Antibody Fv design against a VRR-NUC domain-containing protein

Target, a VRR-NUC domain-containing protein or one domain of it: MREAVVENKLRNATKQRGGIALKFTSPGLAGVPDRLIILPGEKYAFVEVKRPGGKTRPIQKIRHQQLRNLGCKVYILDHPDNITDILNEIQAV

Starting Fv: VH: QVQLVQSGAEVKKPGASVKVSCKASGYTSIYYDFHWVRQAPGQGLEWMGYIDWEDGKTKYHQNFKDRVTMTRDTSISTAYMELSRLRSDDTAVYYCARTNRAFYIGRLMDYWGQGTTVTVSS VL: DIVMSQSPSSLSASVGDRVTITCKSSQSLYDINNKINYLAWYQQKPGKSPKLLIYWASRLYSGVPDRFSGSGSGTDFTLTISSLQPEDFATYYCQQSLSGWTFGQGTKLEIK

Structure prediction before any mutation:
Amino acid sequence: MREAVVENKLRNATKQRGGIALKFTSPGLAGVPDRLIILPGEKYAFVEVKRPGGKTRPIQKIRHQQLRNLGCKVYILDHPDNITDILNEIQAV
Amino acid sequence: QVQLVQSGAEVKKPGASVKVSCKASGYTSIYYDFHWVRQAPGQGLEWMGYIDWEDGKTKYHQNFKDRVTMTRDTSISTAYMELSRLRSDDTAVYYCARTNRAFYIGRLMDYWGQGTTVTVSS
Amino acid sequence: DIVMSQSPSSLSASVGDRVTITCKSSQSLYDINNKINYLAWYQQKPGKSPKLLIYWASRLYSGVPDRFSGSGSGTDFTLTISSLQPEDFATYYCQQSLSGWTFGQGTKLEIK
């Protein structure tokens, strides 16, 4: 299963909850997560999308920790089966 | 369905070592940690440490740091816990448990192995 | 380590009773960034592995009967069984996961 398939499923599930899964980029700063998920009620998180079994690159680990230190939520999504649980977690906080 | 199946019971002498295995099935993510928790007869639960499945990094509770080694073999989806220089008070049921690290907030031991009884007697 | 203390250590009760078990942590389990308490409750029957009941202090885990509920915040937490059933006689553990992984000493719930 390709990363794009996992990413499309995330985008669709986010939309079904009334949210948006923005493509997130930062020119000049490597390793940022692929998506910024925004759900109703100011519920948001970053999501790193991986193909099944895909590993986090070292620069991604550094960037994820940097974002977490600032108080942001950062998830890693490597299988569509985890999408519902991730979105539930974002909305529950 | 995620299942954690542990190796069978062990009887050991003081000073020996024991290696318990925990095989995971029914899950394809690599973003989880295997925890080891033991329970002496009639006692409560004691956390021993974990191994990060993705990169193999470990964290051990200070009480076990000098005697425990946690490893994993990704090719067979199996985690291992080895406890050395066994003493009679290491007699316990040893559990593996999983936390799903892909969830930033989820620090839940939602799946547990059936337990492995280790008896240390002279 | 964050110390977890449960009360009572043991409890006798009858089917149909309302039961409460308390858990106190040596420091607050509330994470201001995530706005949750890193406190879970587990049930363990003799000879069996623990089973997750409640997470984030008050969220019911999937498949757990709604007679179980959790409450509390910060340092003081309560597990409640609203109408005790025969299968609920077990030992209950609270657990913090804010800093490391520490279990309470357990509360044994016995049939009267």

Binder residues carry the prefix H: (heavy chain) or L: (light chain), and target residues have none. Numbering runs sequentially along each chain, with no antibody scheme. All structures here are computer models, and every effect on binding is predicted from them, not measured.

In the starting model, CDR-H1 lies against target loops around Gly53 to Thr56 and Asp78, while H:Glu54 and H:Asp55 of CDR-H2 form salt bridges with Lys61. CDR-H3 spans a strand bearing Lys73 and Tyr75 and a helical face bearing Asn82, Asp85, Ile86 and Glu89. L:Trp56 rests on Glu89 and Ala92. Each round makes substitutions in the template, the best design so far, and is compared with it.

1. H:F103L/L:I36V comes out ahead in the prediction and becomes the template. In CDR-H3, H:Leu103 keeps the phenylalanine's packing against Asp85 and Ile86 but gives up Asn82. In CDR-L1, L:Val36 settles against Val93, which the isoleucine only grazes. The smaller hydrophobic side chains may fit this surface more comfortably, though neither can be credited alone.

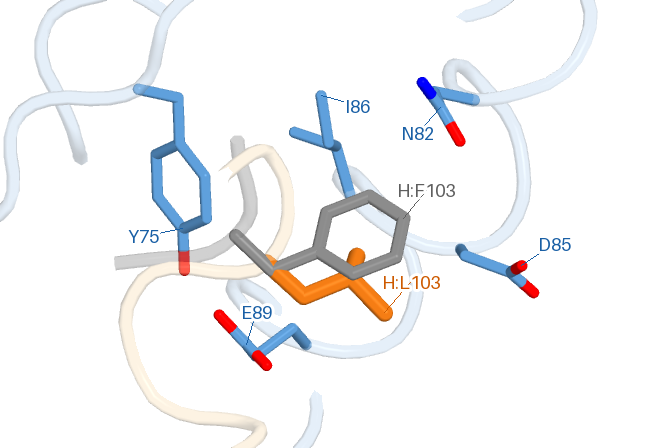
H:F103L beside Asn82, Asp85 and Ile86, with the old side chain in gray, the new one in orange and target residues in blue. The close-ups each come from a single predicted structure, whose polar contacts are dashed; the text counts only contacts that most of the models share.

2. H:Y31H/H:A102L/H:I105P/L:I32S is a large predicted loss. In the template, H:Tyr31 hydrogen-bonds to Gly54 and Thr56 and lies against Ile76 and Asp78, H:Ala102 touches Asn82, and H:Ile105 contacts Lys73, Glu89 and Val93. L:Ile32 has no lasting contact. The variant cannot be placed reliably, so explanations are tentative: histidine lacks tyrosine's reach, leucine may crowd Asn82, and proline could disrupt the backbone hydrogen bond from H:105 to Glu89.

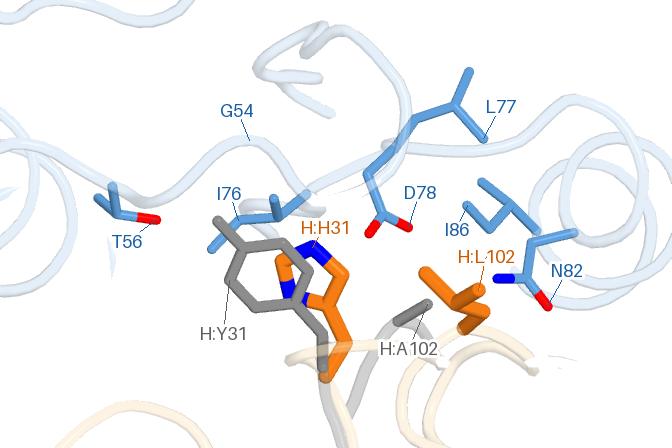
H:Y31H/H:A102L overlaid on the template's pose, near Gly54, Thr56, Asp78 and Asn82.

3. L:W56E/L:R59F is strongly disfavored by the calculation. Both positions are in CDR-L2, where L:Trp56 covers Glu89 and L:Arg59 just reaches Ala92. No dependable binding mode emerges for the variant. Replacing a broad ring with a carboxylate beside Glu89, while removing a nearby positive charge, plausibly sets up repulsion from the acidic helix.

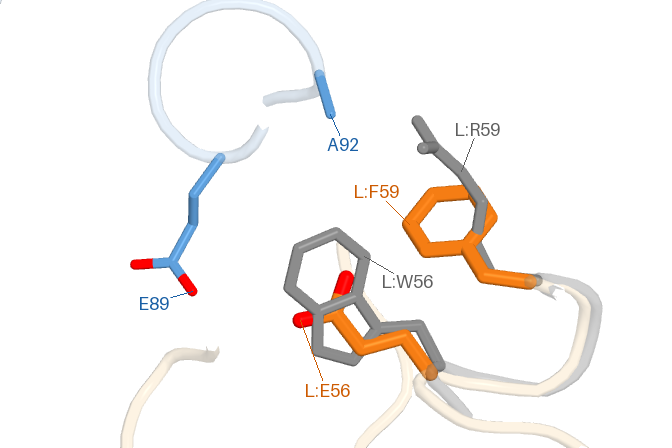
L:W56E/L:R59F superimposed on the template's pose, with Glu89 and Ala92.

4. H:Y104K/L:V36I underperforms in silico. H:Tyr104 lies against Arg68, Lys73 and Tyr75. The lysine packs against Arg68, Val74 and Tyr75 and keeps the backbone hydrogen bond to Glu89, but it brings a positive charge close to Arg68. This basic patch probably suits a neutral ring better. The return to L:Ile36 also loosens the contact with Val93.

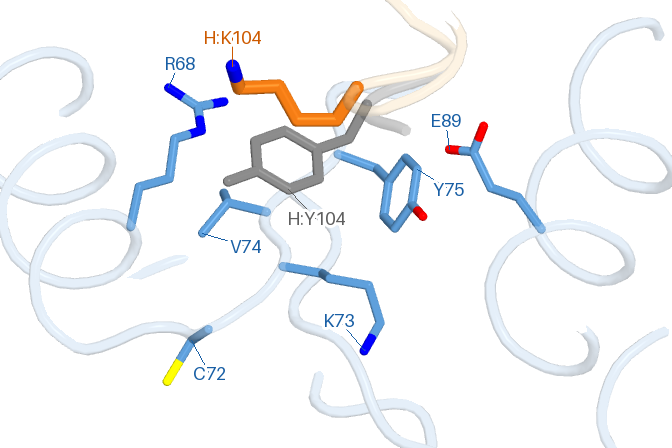
H:Y104K among Arg68, Lys73, Val74 and Tyr75.

5. With H:D55E/H:I105H/L:N34V/L:R59V, the modelled interface deteriorates. H:Glu55 loses the aspartate's salt bridge to Lys61 despite having the same charge. H:His105 holds on to Glu89 but lacks the isoleucine's packing against Lys73 and Val93. L:Val34 drops a faint contact with Val93, while L:Val59 sits more firmly on Ala92. CDR-H1 changes too: H:Tyr27 gains contacts with Pro52 and Asp78, but H:Thr28 leaves His79, and hydrogen bonds from H:Ile30 to Asp78 and from H:Tyr31 to the Thr56 backbone disappear. The losses apparently outweigh the gains.

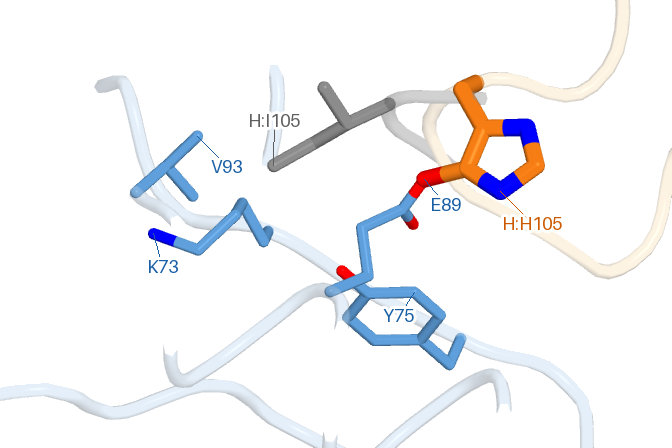
H:I105H with Lys73, Tyr75, Glu89 and Val93.

6. H:T28I/H:G106N comes out behind in the prediction. In the template, H:Thr28 leans on His79, and the backbone of H:Gly106 hydrogen-bonds to Glu89. Isoleucine removes a hydroxyl beside the histidine, and asparagine adds a neutral polar side chain beside the acidic helix. The variant's placement is too uncertain for its contacts to explain the result.

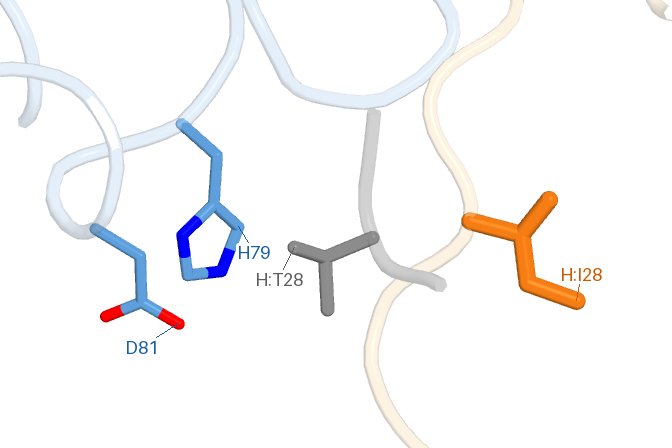
H:T28I next to His79 and Asp81.

7. H:Y31M/L:R59S gives a predicted loss. H:Met31 still touches Ile76 but loses the tyrosine's packing against Asp78 and its hydrogen bonds to the Gly54 and Thr56 backbone and the Thr56 side chain. L:Ser59 gives up a marginal contact with Ala92. New hydrogen bonds, from H:Tyr104 to Arg68 and the Val74 backbone and from L:Asn34 to Lys73, do not compensate. The likeliest cost is the tyrosine, whose ring and hydroxyl provide packing and polar bonding together.

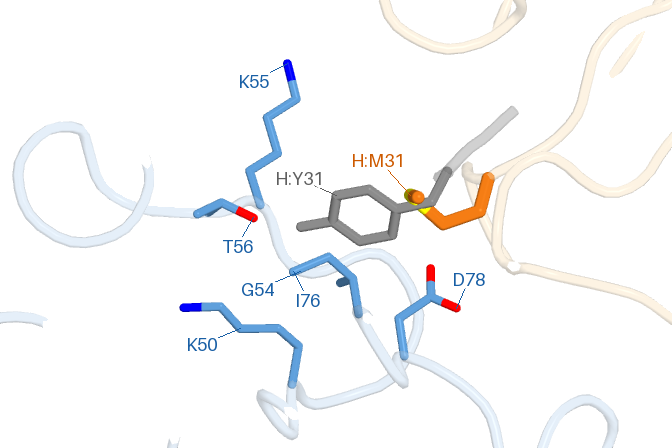
H:Y31M with Gly54, Thr56, Ile76 and Asp78.

8. The calculation disfavors H:I105M/L:W56Y. Both original residues press on Glu89, and H:Ile105 also reaches Lys73 and Val93. A more flexible chain and a smaller ring might loosen this shared patch, but the variant yields no trustworthy pose to confirm it.

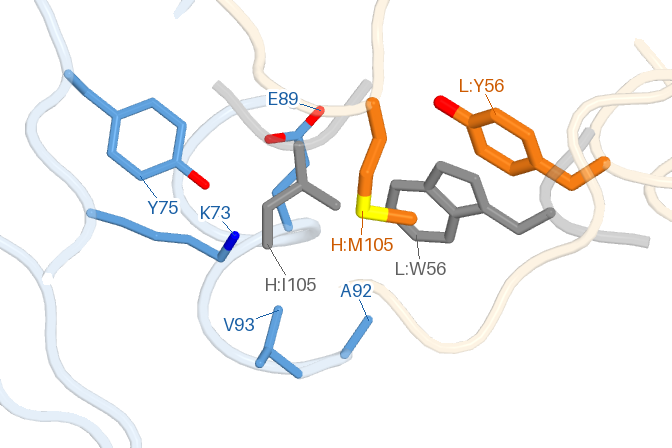
H:I105M/L:W56Y around Lys73, Glu89, Ala92 and Val93.

9. H:Y32A/H:L103A falls far behind in the prediction. H:Leu103 packs against Asp85 and Ile86, which a methyl group would struggle to reach. H:Tyr32 makes no consistent target contact, though its ring may support the binder's own loops. Either truncation could matter, and the variant's position on the target is unresolved.

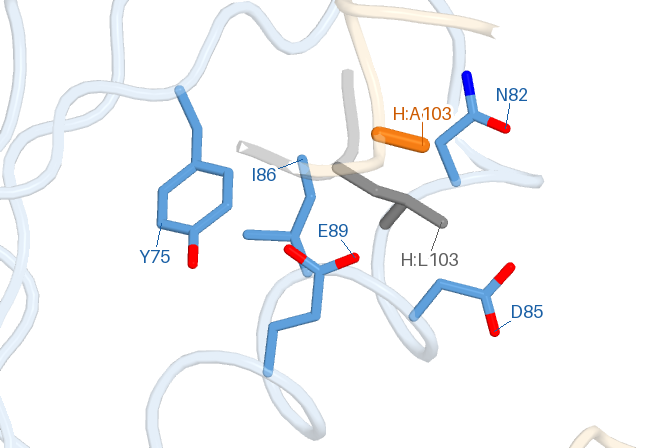
H:L103A facing Asn82, Asp85 and Ile86.

10. H:N100L/H:L103K underperforms by a wide margin in silico. A leucine side chain cannot reproduce the hydrogen bond from H:Asn100 to Asn82. Lysine at H:103 might seem a partner for Asp85, but it also puts a charge where leucine covers the hydrophobic Ile86. Both explanations are inferred from the template, since the variant does not dock convincingly.

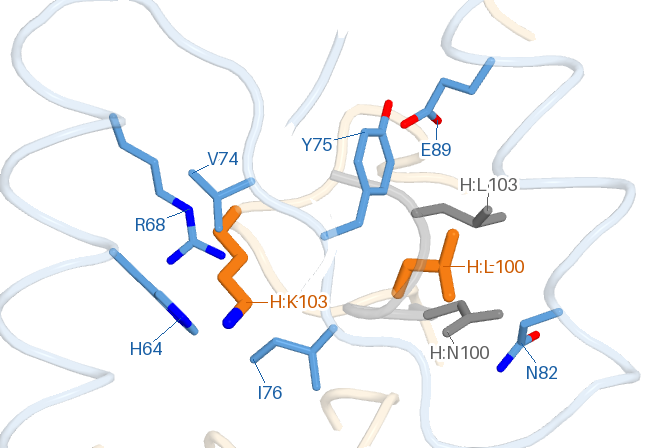
H:N100L/H:L103K laid onto the template's pose, with Arg68, Tyr75, Ile76, Asn82 and Glu89.

11. H:A102L/H:L103T/H:I105G/H:D110E brings a large predicted loss. These CDR-H3 substitutions add bulk beside Asn82, put a shorter, polar residue against Asp85 and Ile86, and delete the side chain that meets Lys73 and Val93. H:Asp110 has no regular partner on the target. No reliable complex results, and lost hydrophobic packing and an altered loop shape are both plausible causes.

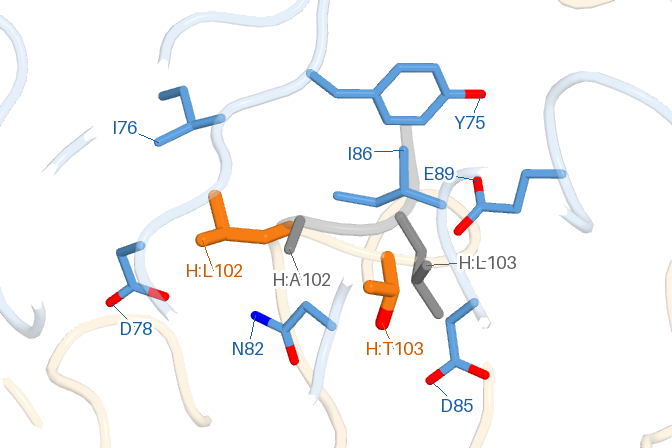
H:A102L/H:L103T near Ile76, Asn82, Asp85 and Ile86.

12. H:A102S/H:I105L/L:N33Y/L:V36I outperforms the template in silico, and all four substitutions are carried forward. H:Ser102 stays against Asn82 and adds a hydrogen bond to the Ile76 backbone. H:Leu105 preserves the isoleucine's contacts with Lys73, Glu89 and Val93. L:Tyr33, like the asparagine, has no stable contact in this model, and L:Ile36, the starting residue, only brushes Val93. The small serine's new bond is the most visible explanation, although no variant isolates it.

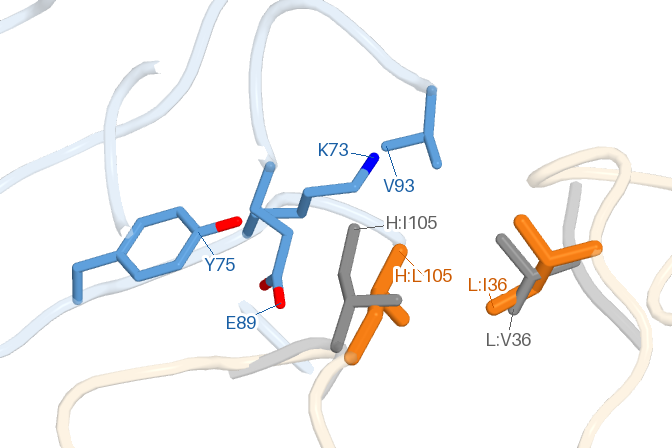
H:I105L/L:V36I with Lys73, Tyr75, Glu89 and Val93.

13. H:S29K/H:I30Y/L:N34W/L:I36Y is heavily disfavored by the calculation. In the template, H:Ser29 and the backbone of H:Ile30 hydrogen-bond to Asp78, and H:Ile30 fits against Gly53 and Lys55. L:Asn34 now hydrogen-bonds to Lys73, while L:Ile36 skims Val93. Every replacement is larger, so crowding and lost hydrogen bonds are reasonable suspects, but the variant has no well-defined pose.

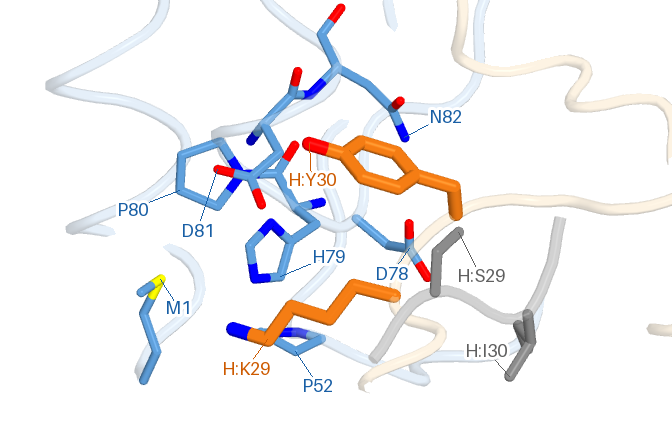
H:S29K/H:I30Y overlaid on the template's pose, near Pro52, Asp78 and His79.

14. With H:G106R, the modelled interface improves greatly, and the variant becomes the template. Glycine offers only a backbone hydrogen bond to Glu89, whereas arginine lies along Asp85 and forms salt bridges with Asp85 and Glu89. Its neighbors adjust: H:Tyr104 and H:Leu105 lose their backbone bonds to Glu89, and H:Tyr104 leaves Lys73 to pack against Val74 and hydrogen-bond to its backbone. The gain belongs to this single substitution, probably because a long, positive side chain can span acids one helical turn apart.

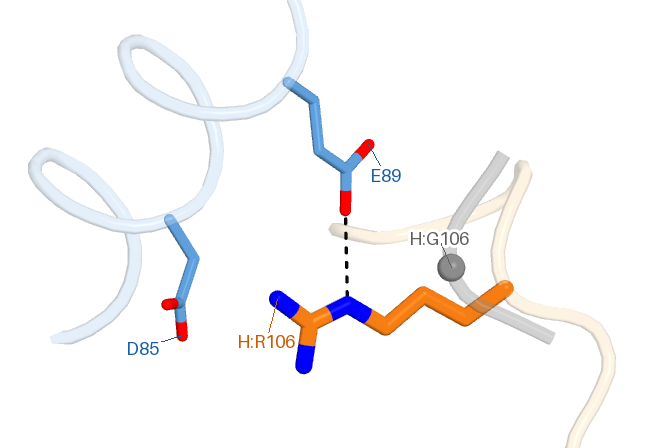
H:G106R with Asp85 and Glu89.

15. L:L98Y comes out about level in the prediction and is not kept. Neither leucine nor tyrosine at this CDR-L3 position makes a persistent contact with the target, which fits the lack of effect.

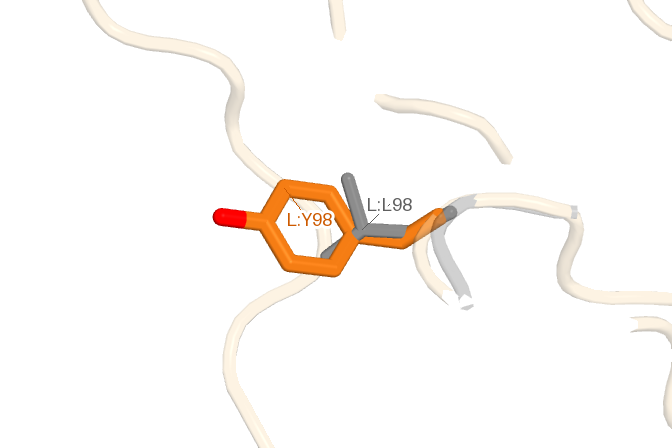
L:L98Y, with no target residue close enough to be drawn.

The best design overall is that of round 14, far ahead of the start in the prediction. It carries H:A102S/H:F103L/H:I105L/H:G106R/L:N33Y, and its interface is modelled with confidence. In that model, H:Leu105 packs only against Lys73, and L:Tyr33 reaches Gly71.

Final Fv: VH: QVQLVQSGAEVKKPGASVKVSCKASGYTSIYYDFHWVRQAPGQGLEWMGYIDWEDGKTKYHQNFKDRVTMTRDTSISTAYMELSRLRSDDTAVYYCARTNRSLYLRRLMDYWGQGTTVTVSS VL: DIVMSQSPSSLSASVGDRVTITCKSSQSLYDIYNKINYLAWYQQKPGKSPKLLIYWASRLYSGVPDRFSGSGSGTDFTLTISSLQPEDFATYYCQQSLSGWTFGQGTKLEIK

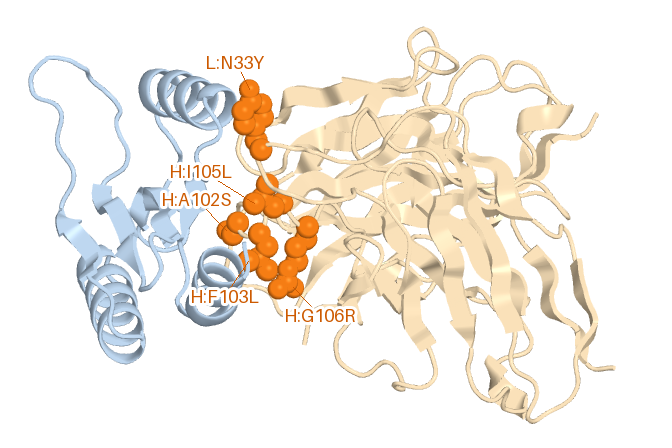
The whole final complex, with the target in pale blue, the binder in pale orange and side chains that differ from the start as orange spheres.

Against this target, the predictions favor an interface carried mainly by the heavy chain. The clearest preference is for arginine at H:106, opposite Asp85 and Glu89. The others are less certain because they come from combined substitutions. In CDR-H3, they point to a small hydrogen-bonding residue at H:102, leucine at H:103 against Ile86, a neutral aromatic at H:104 beside Arg68 and Tyr75, and a branched aliphatic at H:105 near Lys73. The favored designs also keep H:Tyr31 at Gly54 and Thr56, H:Ser29 and H:Ile30 at Asp78, H:Glu54 and H:Asp55 at Lys61, H:Asn100 at Asn82, and L:Trp56 over Glu89.

The predictions argue against a positive charge beside Arg68, a negative charge beside Glu89, very small or polar side chains at H:103 and H:105, and added bulk at H:29, H:30 or H:102.